Designing a minibinder against ClpS

The starting design was a 72-residue minibinder, two helices joined by a long loop, set against the bacterial ATP-dependent Clp protease adapter protein ClpS.

Target sequence: MSGLKDSGVMETTREKQKQALKPPRKYKVILNNDDYTPMDFVIEVLMKFFNMDSERATDVMYRVHHEGRAVCGIYPADIAYTKVEQVNRFARDNEHPLLCSCEQE

Starting design: QSEEEEIREMMEMFESDYIRKSRKREEYLRRRRRRRGHNRRRRRRPAVSEEALSEYLRLMYRFVRRLLRRRQ

The predicted pose of the binder on its target:
């Protein structure tokens, strides 16, 4: 029992919830299909930003094309957001509307 | 035999997709230039360059070949 430990119990319980009961949040980083971005650019993005070899990048590009979107990787929140920003900036610098997004796993 | 046919079909898809998207991008850029009130200054962009298409297809062929070689 730990009711009297207001700060101790509540903070200990909250700290355990923050540390033990809250698994590390993972985010899917996703590429979305569009009718403008060339397929070789998608492959380049996958290899450059998601550490894929050409075979896997080609497979994932194919999924983006046929299924409309595909998961490129699963990362902790800060890494996922960084990937999204980097990919979208890279795409815009190359005048492509390719959209990278993320969502919680 | 069927591997060669699979490669040919994939390359045909890549080619048609590239041409279609190149045309859409050219139309988008033309519309953007028209909205700004002139469309002559930047008319040096061909819709589909034979050289660019050829280079694109050579690249895509290498990707497909690597994919198929991995199965070995």
């Amino acid at each position: 029992m730990s009711g009297l430990k207001d700060s101790g119990v509540m903070e200990t319980t909250r700290e355990k919830q923050k540390q033990a009961l809250k698994p590390p949040r993972k985010y899917k980083v996703i590429l979305n299909n569009d009718d403008y971005t060339p397929m070789d650019f998608v492959i380049e993005v996958l290899m450059k930003f998601f550490n894929m070899d050409s075979e896997r990048a080609t497979d994932v590009m194919y999924r983006v094309h046929h299924e409309g979107r595909a998961v490129c990787g699963i990362y902790p929140a800060d890494i996922a957001y960084t990937k999204v920003e980097q990919v979208n900036r890279f795409a815009r610098d190359n005048e492509h509307p390719l959209l990278c997004s993320c969502e919680q796993e | 035999q069927s591997e060669e046919e699979e490669i040919r079909e994939m390359m045909e898809m890549f080619e048609s997709d590239y041409i279609r998207k190149s045309r859409k991008r050219e139309e988008y850029l033309r519309r953007r230039r028209r909205r700004r009130g002139h469309n002559r200054r930047r008319r040096r962009r061909p819709a589909v360059s034979e050289e660019a298409l050829s280079e694109y297809l050579r690249l895509m062929y290498r990707f497909v070949r690597r994919l198929l070689r991995r199965r070995q």

The binder's first helix lay along the target's D35, Y36, M39 and H96, and its second helix met the target's E55 and M61. All structures and binding outcomes described here were computed, with none measured.

1. The first variant swapped K to Y at position 21 and Y to S at position 56. K21 had rested against the target's D35, while Y56 had only grazed the target's M39 and D40. The pair ranked far worse, and the model could not place the binder reliably. Losing a positive charge beside an aspartate or losing an aromatic ring could each have been responsible.

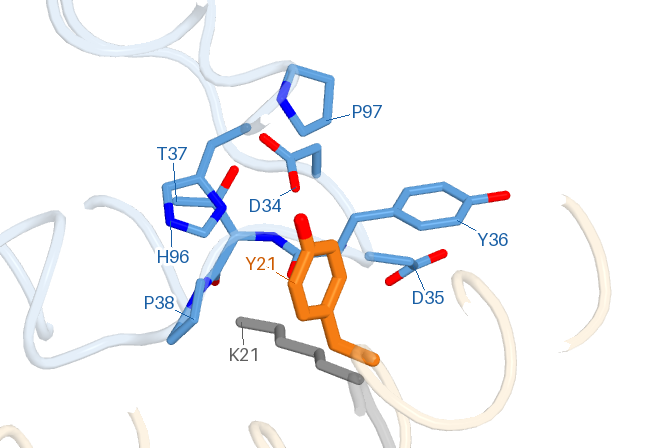
K to Y at position 21, overlaid on the earlier pose near the target's D35 and Y36, with the old side chain gray, the new one orange and target residues blue. Each close-up shows one of several predicted models, with close polar atoms joined by dashes; the text follows the consensus of the predictions, so the two can differ.

2. D to V at position 17 was combined with K to Y at position 24. D17 had touched the target's M39, and K24 had formed a salt bridge with the target's D35 while leaning on its Y36. Predicted binding was much worse, with no dependable pose. Tyrosine could not replace the salt bridge, but valine, a poor helix former, may also have contributed.

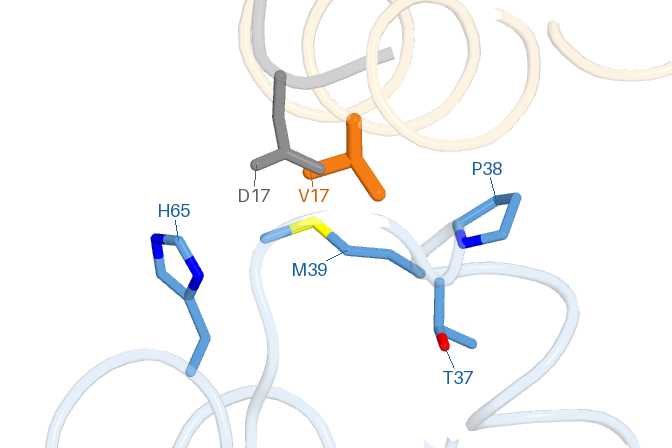
D to V at position 17, overlaid on the earlier pose near the target's M39 and H65.

3. In the second helix, M to H at position 60 came with R to K at position 66. M60 had lain against the target's M61, and R66 against its E55. By the model, this variant was far less likely to bind, and its placement was uncertain. Histidine may have suited a methionine neighbor poorly, or lysine may have lacked arginine's reach.

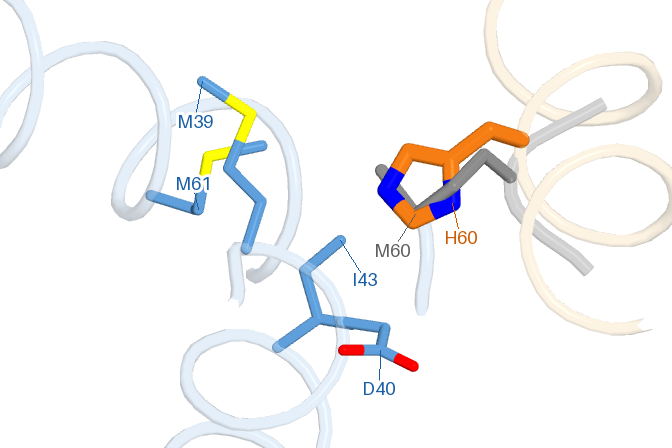
M to H at position 60, with the target's M39, I43 and M61.

4. The next swap was Y to F at position 56, where the tyrosine had made only glancing contact with the target's M39 and D40. The variant was predicted to bind far better and became the best design so far. F56 nestled against the target's M39, D40, I43 and M61, although the binder's D17 lost contact with M39. Removing the hydroxyl probably let the ring settle into this largely hydrophobic patch without burying a polar group.

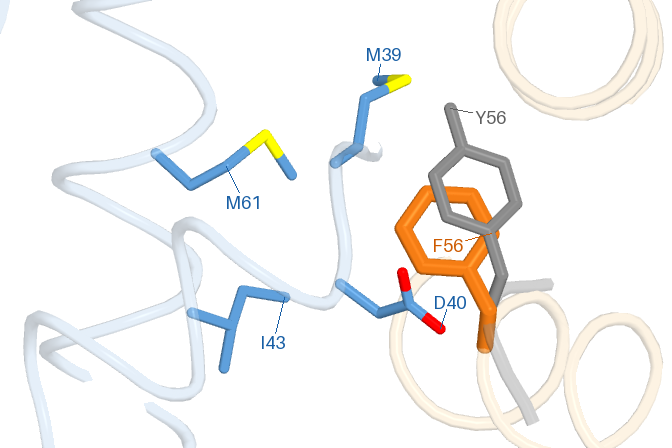
Y to F at position 56 among the target's M39, D40, I43 and M61, with the old binder overlaid on the new pose.

5. K to L at position 24 was paired with M to Q at position 60. K24 still had its salt bridge to the target's D35 and its contact with Y36, while M60 touched the target's T58 and M61. The result was far inferior by the score and lacked a trustworthy pose. Both positions had now been changed in repeated setbacks, suggesting that the charge at 24 or the nonpolar chain at 60 mattered, though neither was tested alone.

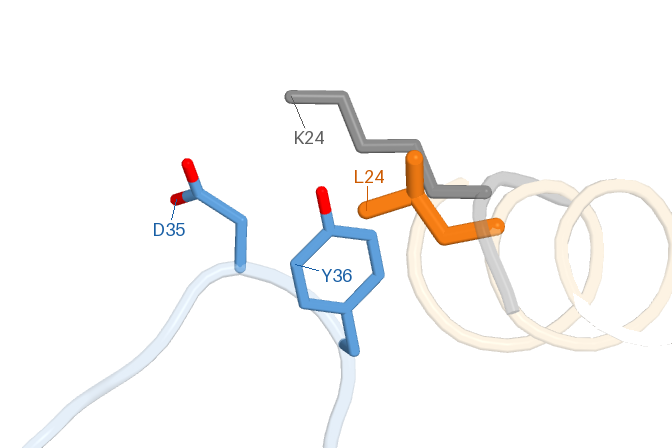
K to L at position 24, overlaid on the earlier pose beside the target's D35 and Y36.

6. R to D at position 25 replaced an arginine that lay against the target's P38 and H96 and hydrogen-bonded to H96 and the backbone of N94. The swap was expected to reduce affinity sharply. D25 kept the P38 contact and a hydrogen bond to H96 but lost the rest, and the binder's K24 lost its salt bridge. Aspartate was probably too short, and its charge ill suited to a region near the target's D35 and E95.

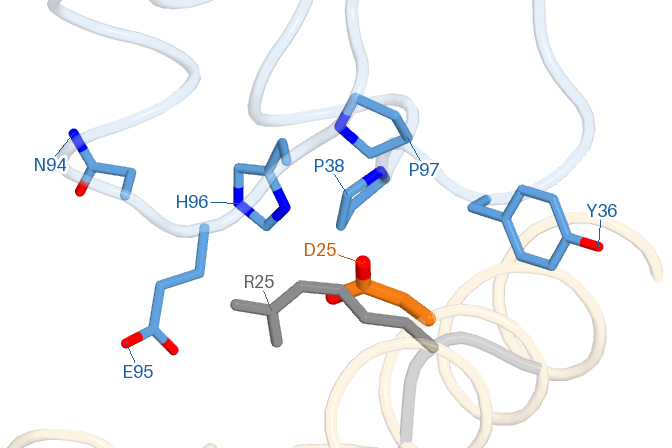
R to D at position 25, with the target's P38, N94, E95 and H96.

7. F to P at position 14 removed a ring that had touched the target's M39 and Y62. This variant ranked far worse, and no reliable complex emerged. Proline cannot donate a backbone hydrogen bond, so it likely distorted the first helix.

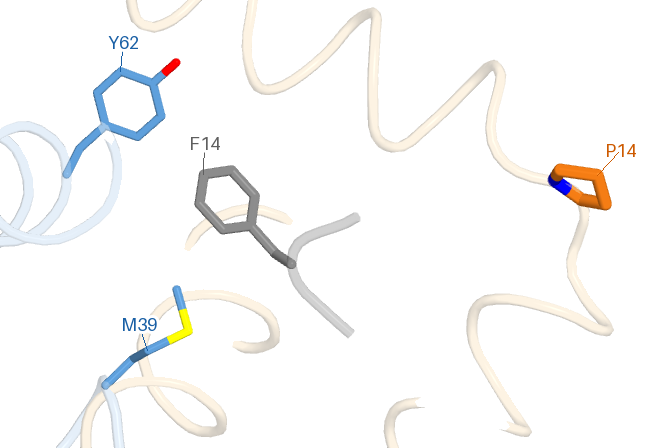
F to P at position 14, overlaid on the earlier pose near the target's M39 and Y62.

8. S to H at position 22 and L to Q at position 67 changed residues that had no consistent contact with the target. The pair was predicted to bind better and became the best design so far. H22 reached the target's P38, and Q67 brushed its D59. The binder's R62 gained a salt bridge with the target's E55, while F56 lost touch with the target's D40. Histidine plausibly filled space that serine left empty, but the credit could not be divided.

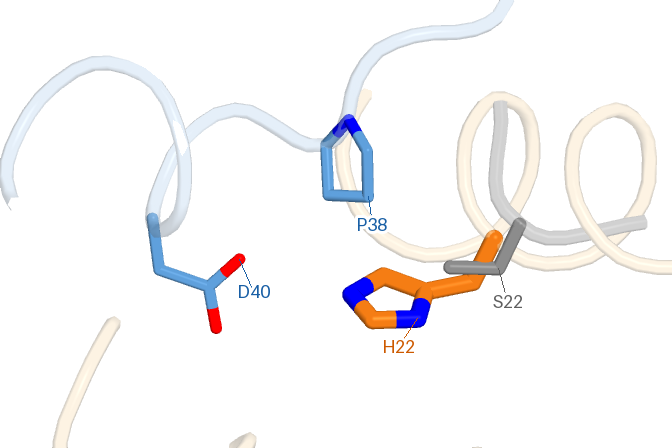
S to H at position 22, beside the target's P38 and D40.

9. Q to E at position 67 put a negative charge where glutamine had lightly touched the target's D59. The ranking hardly moved, and the swap was not kept. E67 made no lasting contact, and the binder's R62 lost its salt bridge, while its R25 gained a hydrogen bond to the backbone of the target's E95. These shifts may have offset each other.

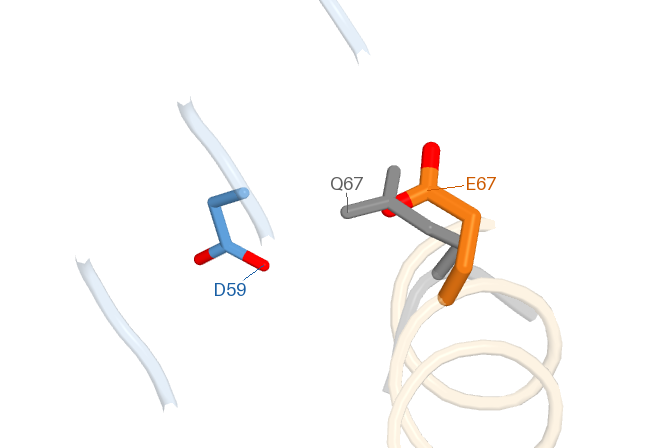
Q to E at position 67, near the target's D59.

10. R to V at position 70 removed a salt bridge with the target's D59. Expected affinity was about the same, and arginine stayed. V70 did not engage the target, so this bridge near the binder's end, probably exposed to water, appeared to contribute little.

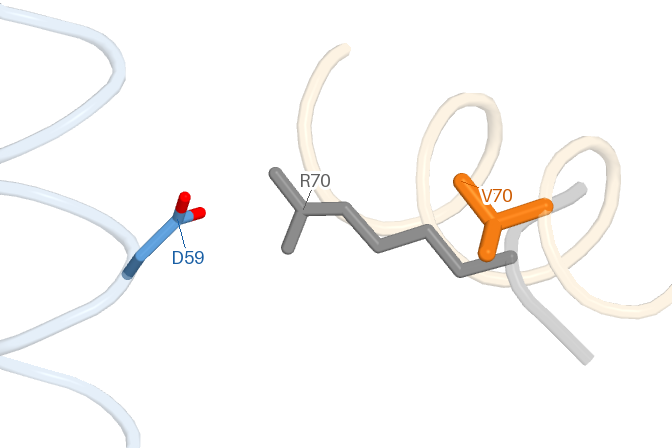
R to V at position 70, near the target's D59.

11. Y to F at position 18 accompanied V to I at position 48. Y18 had touched and hydrogen-bonded to the target's D40, whereas V48, in the loop, had no regular target contact. The variant was superior by the score and became the best design so far. F18 stayed against D40 without the hydrogen bond, and I48 remained clear of the target. The hydroxyl seemed dispensable, but the contacts did not explain the gain.

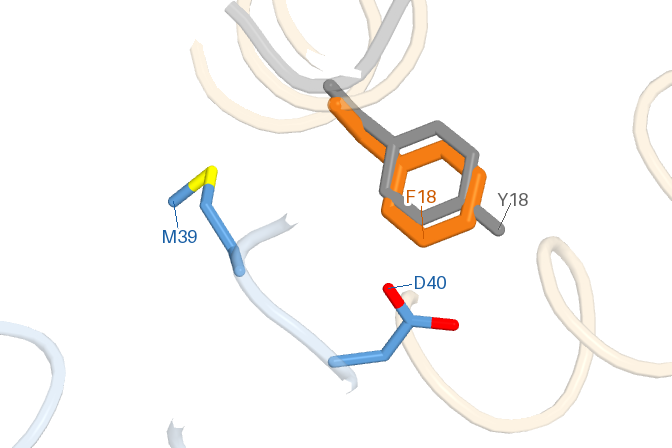
Y to F at position 18, beside the target's M39 and D40.

12. F to Y at position 63 added a hydroxyl to a ring lying against the target's T58, D59 and Y62. Predicted binding was essentially unchanged, and phenylalanine was retained. Y63 kept the same partners, though the binder's M60 lost the target's M61. This more polar surface apparently accepted either ring.

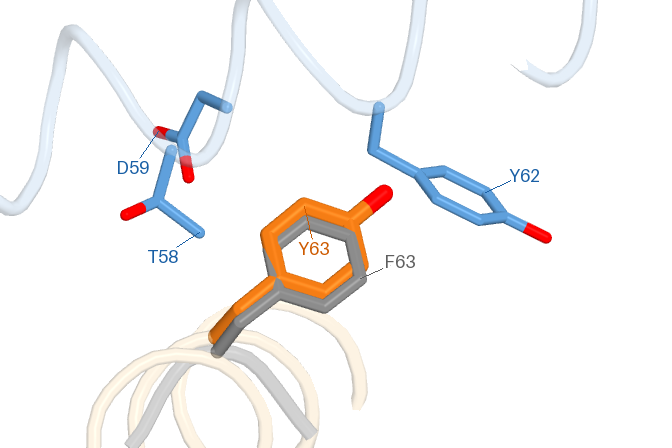
F to Y at position 63, against the target's T58, D59 and Y62.

13. R to N at position 40 and S to D at position 49 altered loop residues with no persistent target contact. The variant ranked about level and was set aside. Neither new residue engaged the target, which probably explained the indifference, although the binder's K24 slipped away from the target's D35.

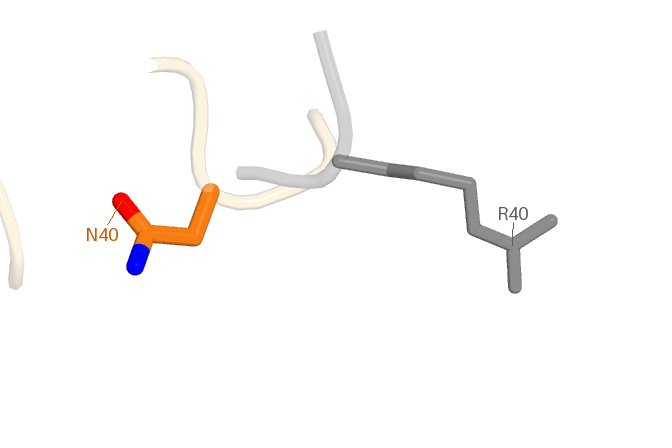
R to N at position 40, with the old binder overlaid on the new pose and no target residue close enough to draw.

14. F to E at position 14 came with L to Q at position 59. F14 had touched the target's Y62, and L59 its I43. By the model, binding was about as likely as before, and neither swap was carried forward. E14 kept Y62 and hydrogen-bonded to the target's H66, while Q59 only skimmed the target's I43, S54 and T58. The binder's K21 and F18 gained contacts with the target's H65 and M39, respectively, but its F56 lost I43 and its M60 lost T58 and M61. Gains along the first helix may have balanced losses along the second.

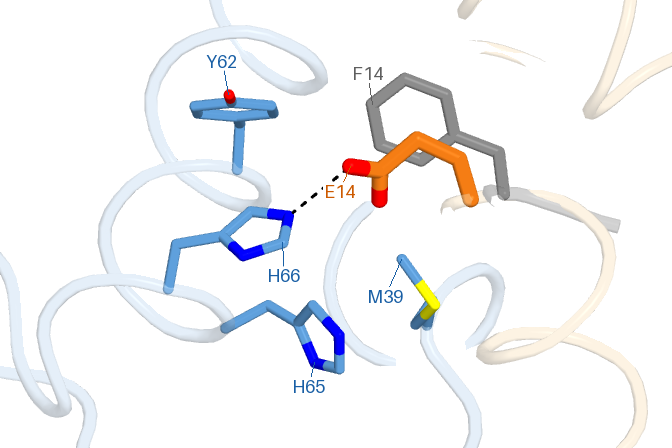
F to E at position 14, with the target's Y62, H65 and H66.

15. F to L at position 14 was joined by Y to F at position 28. F14 had rested on the target's Y62, and Y28 on its Y36 and P97. The pair scored much the same and was not adopted. L14 kept Y62, F28 kept only Y36, and the binder's F56 lost the target's I43 and M61. Position 14 had now tolerated leucine and glutamate, supporting the idea that proline had harmed the backbone.

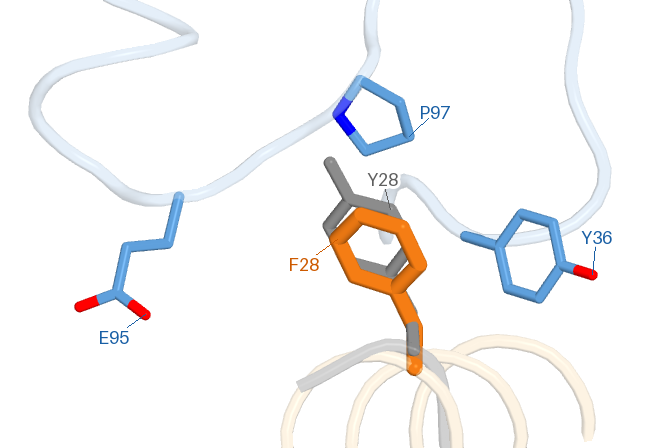
Y to F at position 28, near the target's Y36 and P97.

16. R to F at position 43 changed a loop residue that had no stable contact with the target. No real change in affinity was expected, and the swap was dropped. F43 found no partner either, probably because this part of the loop lay away from the interface.

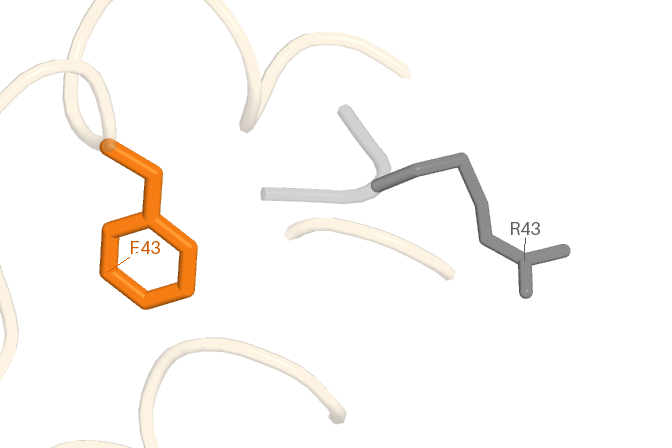
R to F at position 43, with the old binder overlaid on the new pose and no target residue within drawing range.

The best design overall was variant 11, which carried F18, H22, I48, F56 and Q67. It ranked far better than the start, and its interface was predicted with confidence.

Final design: QSEEEEIREMMEMFESDFIRKHRKREEYLRRRRRRRGHNRRRRRRPAISEEALSEFLRLMYRFVRRQLRRRQ

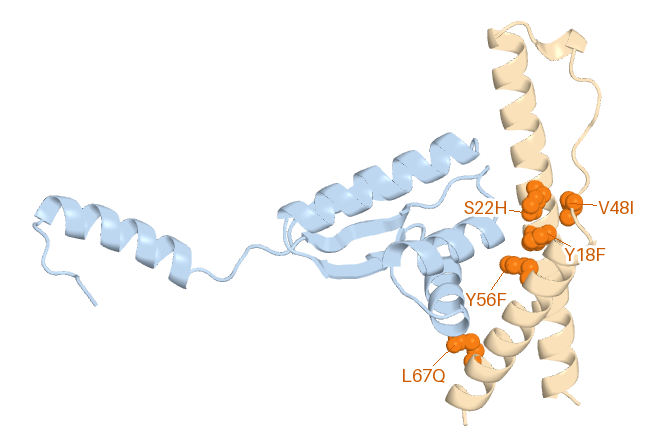
The whole final complex, with the target pale blue, the binder pale orange and side chains that differ from the start as orange spheres.

The predictions favored, most clearly, a hydroxyl-free aromatic ring at binder position 56, set against the target's M39, I43 and M61. Nonpolar L59 and M60 flanked it, and either phenylalanine or tyrosine served at 63. On the first helix, they favored arginine at 25, reaching the target's N94 and H96. On evidence from paired swaps only, they also favored F18 and H22 near the target's D40 and P38, lysines at 21 and 24 along its N33 to Y36 loop, and keeping the binder's D17, M60 and R66. The binder's R62 and R66 met the target's acidic E55, whereas the salt bridge from position 70 seemed optional. The clearest things to avoid were proline within the first helix and aspartate at 25, while swaps confined to the binder's loop brought no predicted benefit.